# Design review: a minibinder against a gammaproteobacterial outer membrane beta-barrel protein

Target sequence: MKVKVCASLLAFSCLPLFADSNLAVEINKTSFEDNLIEAQSNAISVTYQHSLNENFSLNGRFGISLYDDEIDGLSPRSRFSVDSLASAYVRFDAFPEQAFNVFATLGYNYVNLNVNSSAGDFGETESDLGYGIGVSYKITEDYSVYLSGETLIDDTDVEMQSYNLGFAFKF

Starting binder: QNGNHPYSRISMYAYAHYQVEYLLDKFRKEAKAKGEDVDDKKVKEKISKEILKIVKKKAKEKGFSDDNIAFIIKESKGILAALN

Folding the sequences together gives this model.
Amino acid sequence: MKVKVCASLLAFSCLPLFADSNLAVEINKTSFEDNLIEAQSNAISVTYQHSLNENFSLNGRFGISLYDDEIDGLSPRSRFSVDSLASAYVRFDAFPEQAFNVFATLGYNYVNLNVNSSAGDFGETESDLGYGIGVSYKITEDYSVYLSGETLIDDTDVEMQSYNLGFAFKF
Amino acid sequence: QNGNHPYSRISMYAYAHYQVEYLLDKFRKEAKAKGEDVDDKKVKEKISKEILKIVKKKAKEKGFSDDNIAFIIKESKGILAALN
């Protein structure tokens, strides 16, 4: 197990055991943009949510890339990937009692980026405060689906965004 | 934005790699058209030197800082060592 996965599991284990918890699987369509390149990468993530009350929750997320993508505006000889994504955020649910709900998130994201080619590869980690909004629908009391859009990295010159489709399981 | 736009190292590496690969292919084709042996050490050194000049020139034209130009040249040399 990689150190990044262990750190996420340790963070979850430090949470109090007194409120409802959810696990979710997310498919993330991430995008990277700066003044030189635009690129996309898809990831799959697991999210642990620990409810503080009906409106607020603490969330941890860890994801890995599904496949490399081409870099827009450059030849296909270089490929971009989000090797890993880790996030810690607070989620606010506006209508937690309803099946159809709107939520907002605020937290920190850590993204391990890579560009690879026949000449080798180069990797770097980016991190920033991020935020998002989404909608969720309770299929049952224990299962829900959600869609969200978020900004992972919003630096002066670098933007990373993600559109997420998630399936959550209450336990 | 100010006139000195900071760039991420990941994007500068991708940019350098793209340029070096494109130029290497171009100069190898030109050398073959002149009847030169692209596997000859002196031909390889000439091509690498010319590529680095162009990469440096284009980085200056894009407004990269001196530190970013140094990074781009360093990585371009590594890419050339692997490919040429």

Every structure and outcome here reflects a computed prediction of the interface, not a laboratory measurement.

## 1. R9Q, A14Y, A82E, L83Y

After these four replacements, the binder is predicted to bind more loosely, so the starting design remains the parent. In the parent, R9 lies against target F122 and E124, A82 and L83 meet target A119, and A14 grazes target I37, I71, L74 and V115. Tyrosine may be too bulky at position 14, but the variant cannot be placed reliably, leaving the cause open.

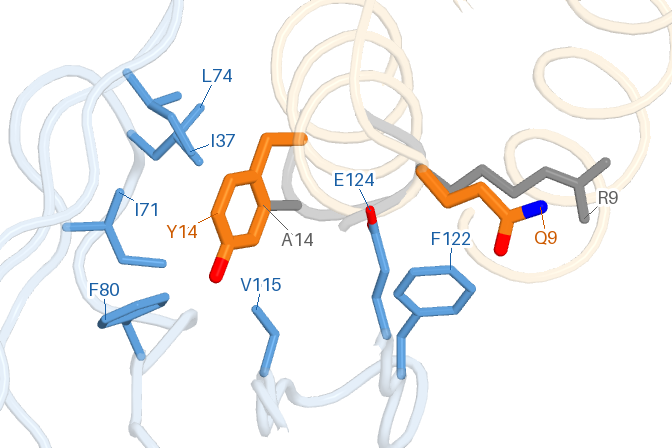
A14Y and R9Q near target I37, L74, V115, F122 and E124, with old side chains gray, new ones orange and target residues blue. Here and below, any dashes link polar atoms that lie close in one sampled model; the text counts only contacts that most of the models share.

## 2. Y7F, S8N

With Y7F and S8N, the predicted association improves, and this variant becomes the parent. Y7 rests on target loop residues N35 and L36, whereas F7 settles onto the strands, among target F32, V111, L113, I153, V158 and M160. Losing the hydroxyl plausibly suits this hydrophobic patch. N8 may also contribute, keeping serine's hydrogen bond to target D34 and adding one to the target D157 backbone.

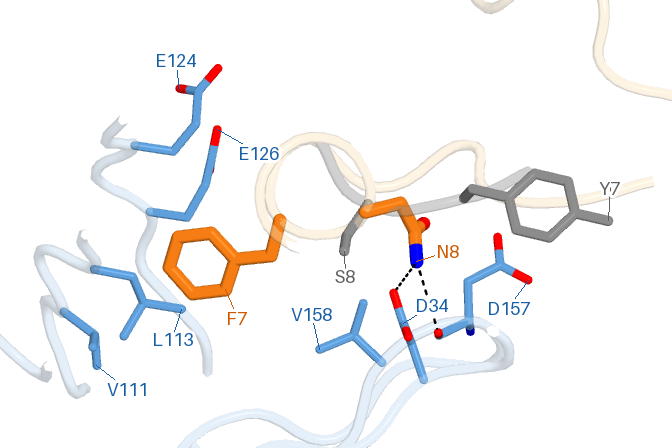
Y7F and S8N near target D34, V111, L113, D157 and V158, with the old binder laid onto the new pose.

## 3. F7D, R9L

Together, F7D and R9L make predicted binding much weaker and are dropped. No reliable pose emerges. Aspartate probably fares badly on the hydrophobic patch that holds F7, although replacing R9, which lies against target F122, may add to the loss.

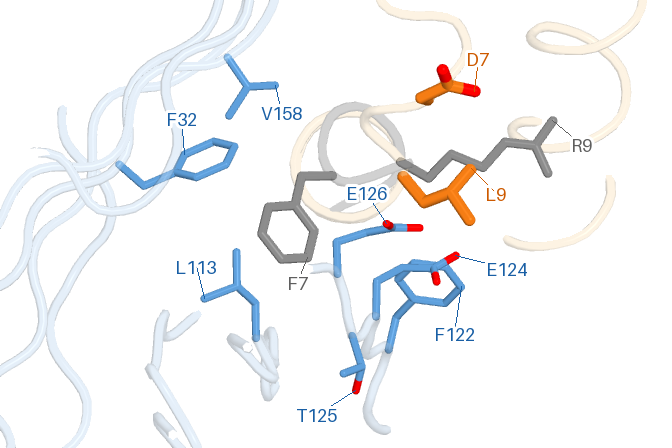
F7D and R9L laid onto the parent's pose, near target F32, L113, F122 and E126.

## 4. H17S

The H17S change helps predicted binding and is kept. H17 presses against target R77 and S117 and hydrogen-bonds to target S78, while serine only brushes this surface. Target R77 now contacts binder Y18 and forms a salt bridge with binder D25, suggesting that removing the ring lets neighbours engage the loop.

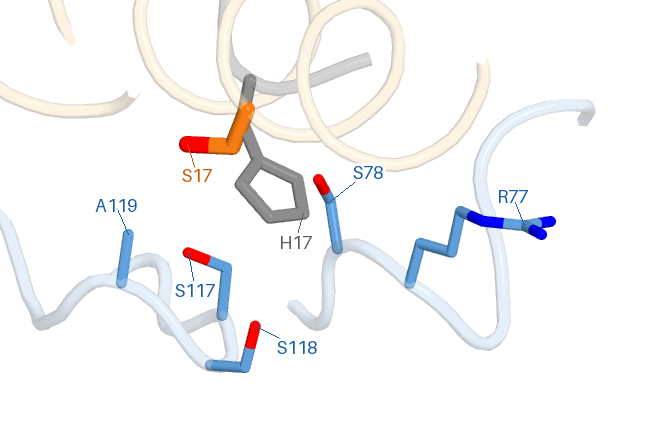
H17S beside target R77, S78 and S117.

## 5. E75L

After E75L, the binder is expected to bind more loosely, and the parent stands. E75, on helix 3, has no consistent target contact, while leucine reaches target F122. That added hydrophobic contact looks favorable, so the contacts do not explain the loss.

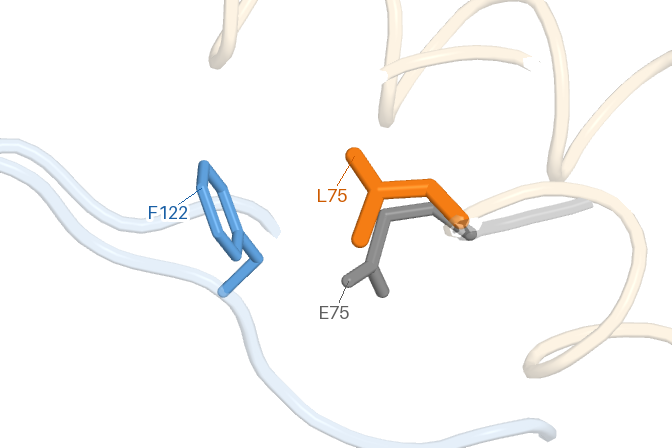
E75L beside target F122.

## 6. G3M, Y18T, F27Y, L83M

With these four replacements, the modelled association improves, and all carry forward. M3 trades glycine's backbone hydrogen bond to target D157 for packing against target N35 and D157. T18 gives up tyrosine's contact with target R77, stays on target L74 and hydrogen-bonds to the target S75 backbone. Position 27 remains off the interface, and M83 still meets target A119. Positions 3 and 18 are plausible contributors, but neither is isolated.

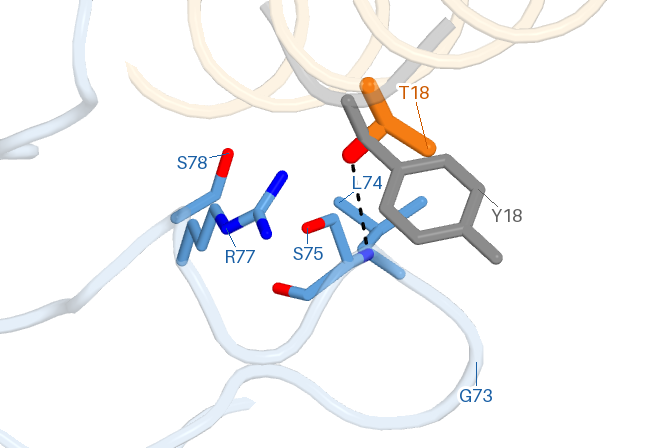
Y18T beside target L74, S75 and R77.

## 7. F7V, E21R, F64N, I79A

This set makes predicted binding much weaker and is discarded. The variant has no dependable pose, so only the parent offers clues. Three replacements reduce hydrophobic side chains: F7 on the strand patch, F64 on target L36 and I79 on target A119. E21R turns the salt-bridge partner of target R77 into a like charge.

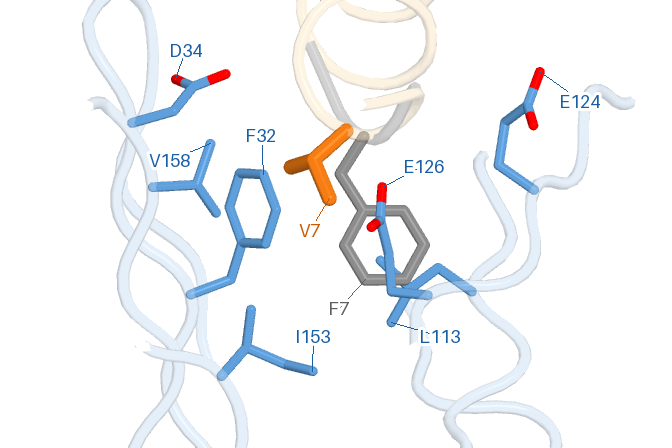
F7V near target F32, L113, I153 and V158.

## 8. M3L, F7I, R9N, I10M

The combined change badly hurts predicted binding, and the parent stays. I7 retains only target F32, E126 and V158, losing V111, L113 and M160 among others. L3 loses target N35, while N9 keeps target F122 and M10 spreads more widely than isoleucine. Poorer coverage by a branched chain in place of the flat F7 ring is the likeliest cause.

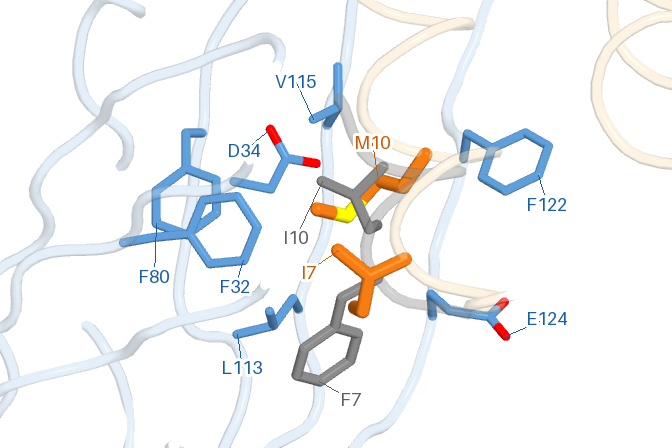
F7I and I10M near target F32, L113, V115 and F122.

## 9. N8K, A14G, K58Q, F71L

After these replacements, the binder is predicted to bind far more loosely, and none is kept. K8 hydrogen-bonds to target N35 instead of D34, and G14 scarcely reaches target V115, where alanine packs. Q58 loses target L36, and L71 loses target F122. Each gives up a contact, so the damage may be shared.

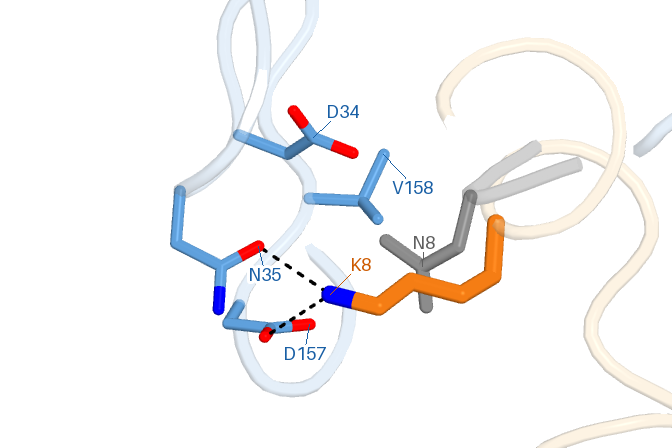
N8K near target D34, N35 and D157.

## 10. M3Y, I10V

With M3Y and I10V, the predicted association improves, giving a new parent. Y3 covers target N35 and D157, as methionine does. V10 exchanges target F80 for V115 while keeping L113 and F122. Hydrogen bonds appear from binder N8 to target D157 and from binder Y13 to the target D121 backbone. The smaller valine may seat helix 1 more snugly, though the tyrosine could matter as much.

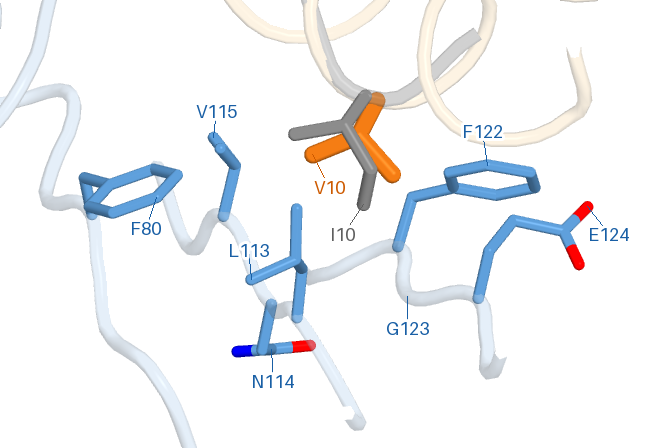
I10V among target F80, L113, V115 and F122.

## 11. Y3K, Y13F

Y3K and Y13F make predicted binding weaker, and both tyrosines stay. K3 loses target N35 and only grazes target D157, despite the opposite charge. F13 still lies against target V115 and F122 but lacks the hydrogen bond to the target D121 backbone. Either loss could account for the result.

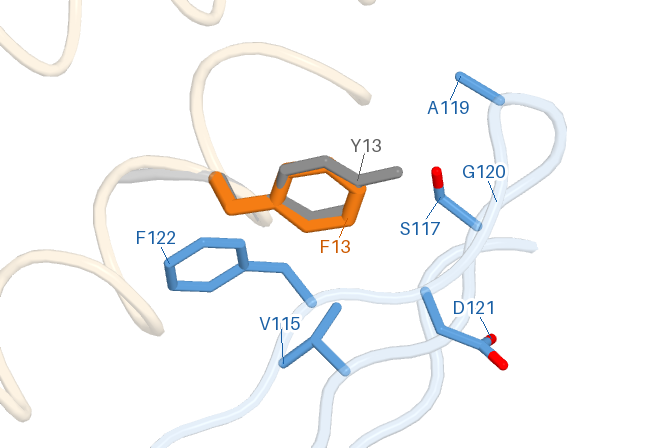
Y13F near target V115, G120, D121 and F122.

## 12. A14V

The A14V change hurts predicted binding and is dropped. Alanine contacts target V115, and valine adds target I37, I71 and L74. However, binder V10 loses target V115 and G123, and binder Y13 loses its bond to target D121. The extra bulk seems to lift neighbouring residues off the strands.

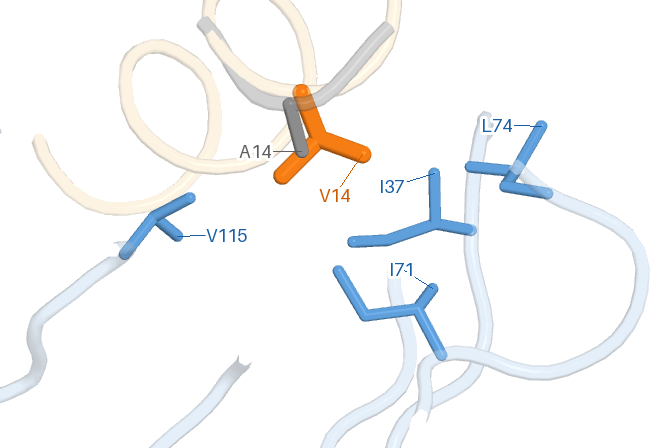
A14V among target I37, I71, L74 and V115.

## 13. Y3V, F71L

After Y3V and F71L, the binder is expected to bind much more loosely, so the parent stands. V3 loses target N35 and hardly reaches target D157. As in variant 9, L71 falls short of target F122. Both positions may need the reach of a larger side chain, though their effects cannot be separated.

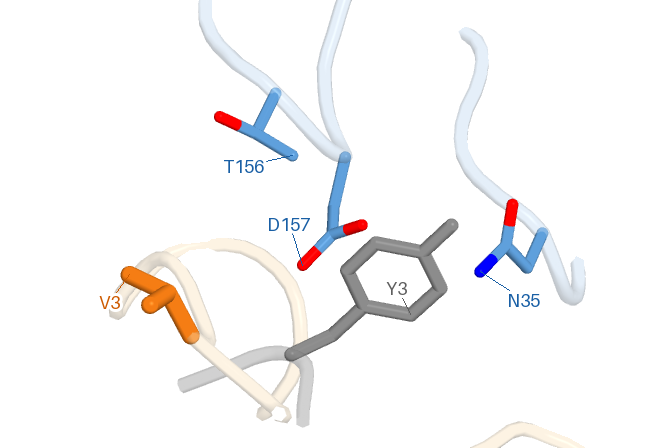
Y3V near target N35, T156 and D157.

## 14. F7R, T18S

With F7R and T18S, the modelled association deteriorates sharply, and neither is kept. R7 forms salt bridges with target E126 and D155 but abandons target F32, V111, L113 and M160. S18 preserves the contact with target L74 and the bond to the target S75 backbone. This points to position 7, where charge pairing apparently cannot replace hydrophobic burial.

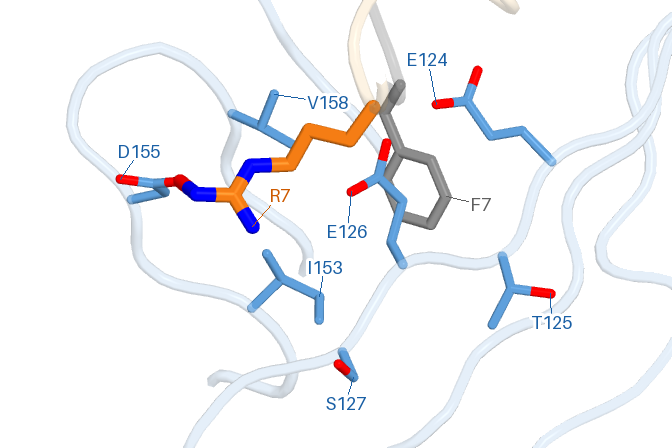
F7R near target E126, D155 and V158.

## 15. Y13F, A14S

Y13F and A14S make predicted binding weaker and are set aside. F13 loses target V115 and the bond to the target D121 backbone. S14 still meets target V115 but brings a hydroxyl into largely nonpolar surroundings, which may carry its own cost.

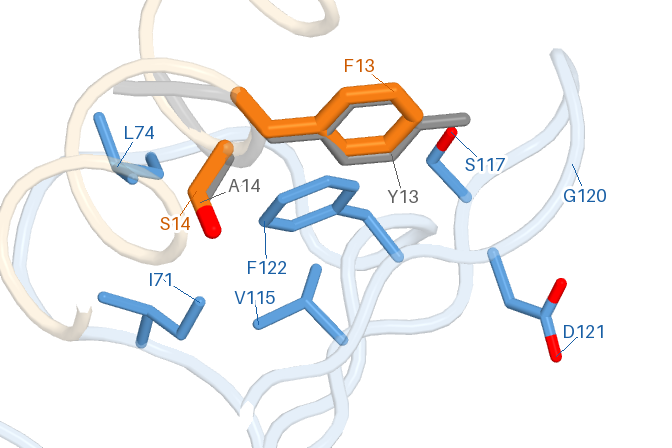
Y13F and A14S near target L74, V115, D121 and F122.

## 16. P6R

The P6R change severely hurts predicted binding, so proline stays. P6 rests on target E124 and E126 at the start of helix 1. Arginine forms salt bridges with target E126 and D155, but binder Y3 loses target N35 and D157, and binder H5 loses target E126. The long, flexible side chain probably displaces the binder's N-terminal loop.

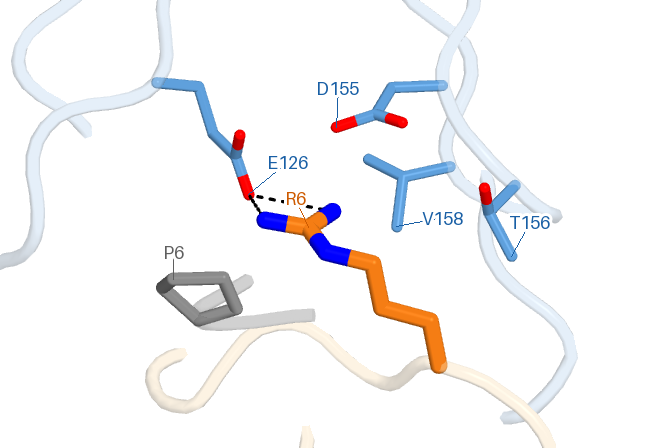
P6R near target E126, D155 and V158, with the old binder laid onto the new pose.

## 17. V10A, Y15W

After V10A and Y15W, the binder is predicted to bind far more loosely, and the parent is retained. A10 keeps only target F122, losing L113, V115, G123 and E124. W15 meets target L36 as tyrosine does, while binder S11 loses that contact. Underfilling position 10 is the simplest explanation, although tryptophan's bulk may contribute.

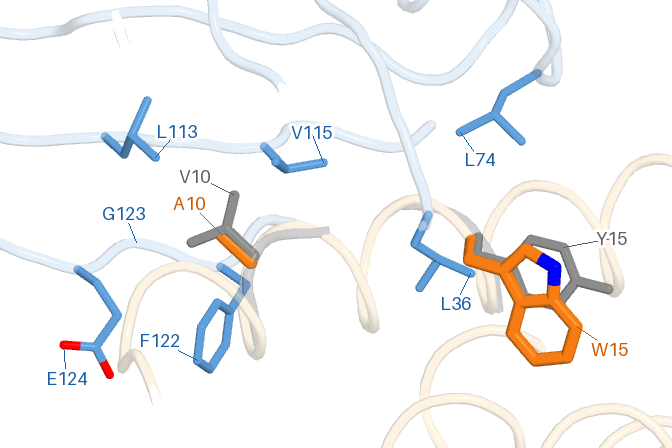
V10A and Y15W near target L36, L113, V115 and F122.

## The resulting design

Variant 10 is the best overall. It carries G3Y, Y7F, S8N, I10V, H17S, Y18T, F27Y and L83M, and is predicted to bind far better than the starting design, with a confidently modelled interface.

Final binder: QNYNHPFNRVSMYAYASTQVEYLLDKYRKEAKAKGEDVDDKKVKEKISKEILKIVKKKAKEKGFSDDNIAFIIKESKGILAAMN

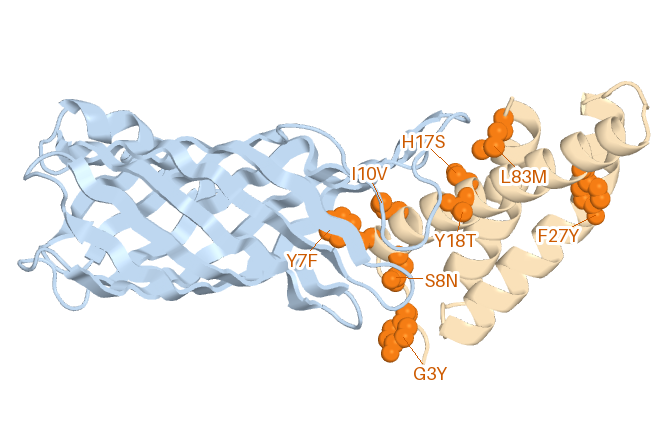
The final complex, with the target pale blue, the binder pale orange and side chains that differ from the start as orange spheres.

## What this target wants

The predictions favor an interface carried by binder helix 1, with phenylalanine at position 7 covering target F32, V111, L113, V158 and M160. Every variant replacing F7 fares much worse, though each also has other replacements. Along the helix, the predictions favor modest side chains: valine at 10 and alanine at 14 against target V115, serine at 17 by target S117, and threonine at 18 by target L74 and S75.

Around this core, the preferred design places aromatic Y3 on target N35 and D157, and Y13 and F71 on target F122. It keeps proline at 6, hydrogen bonds from N8 and S11 to target D34, and a salt bridge from E21 to target R77. Most of these preferences come from combined replacements or retained contacts.

The predictions disfavor arginine at 6, charged or aliphatic residues at 7, alanine at 10, extra bulk at 14 and leucine at 71 or 75. In these models, a new salt bridge or hydrophobic contact tends not to pay when it unseats existing packing.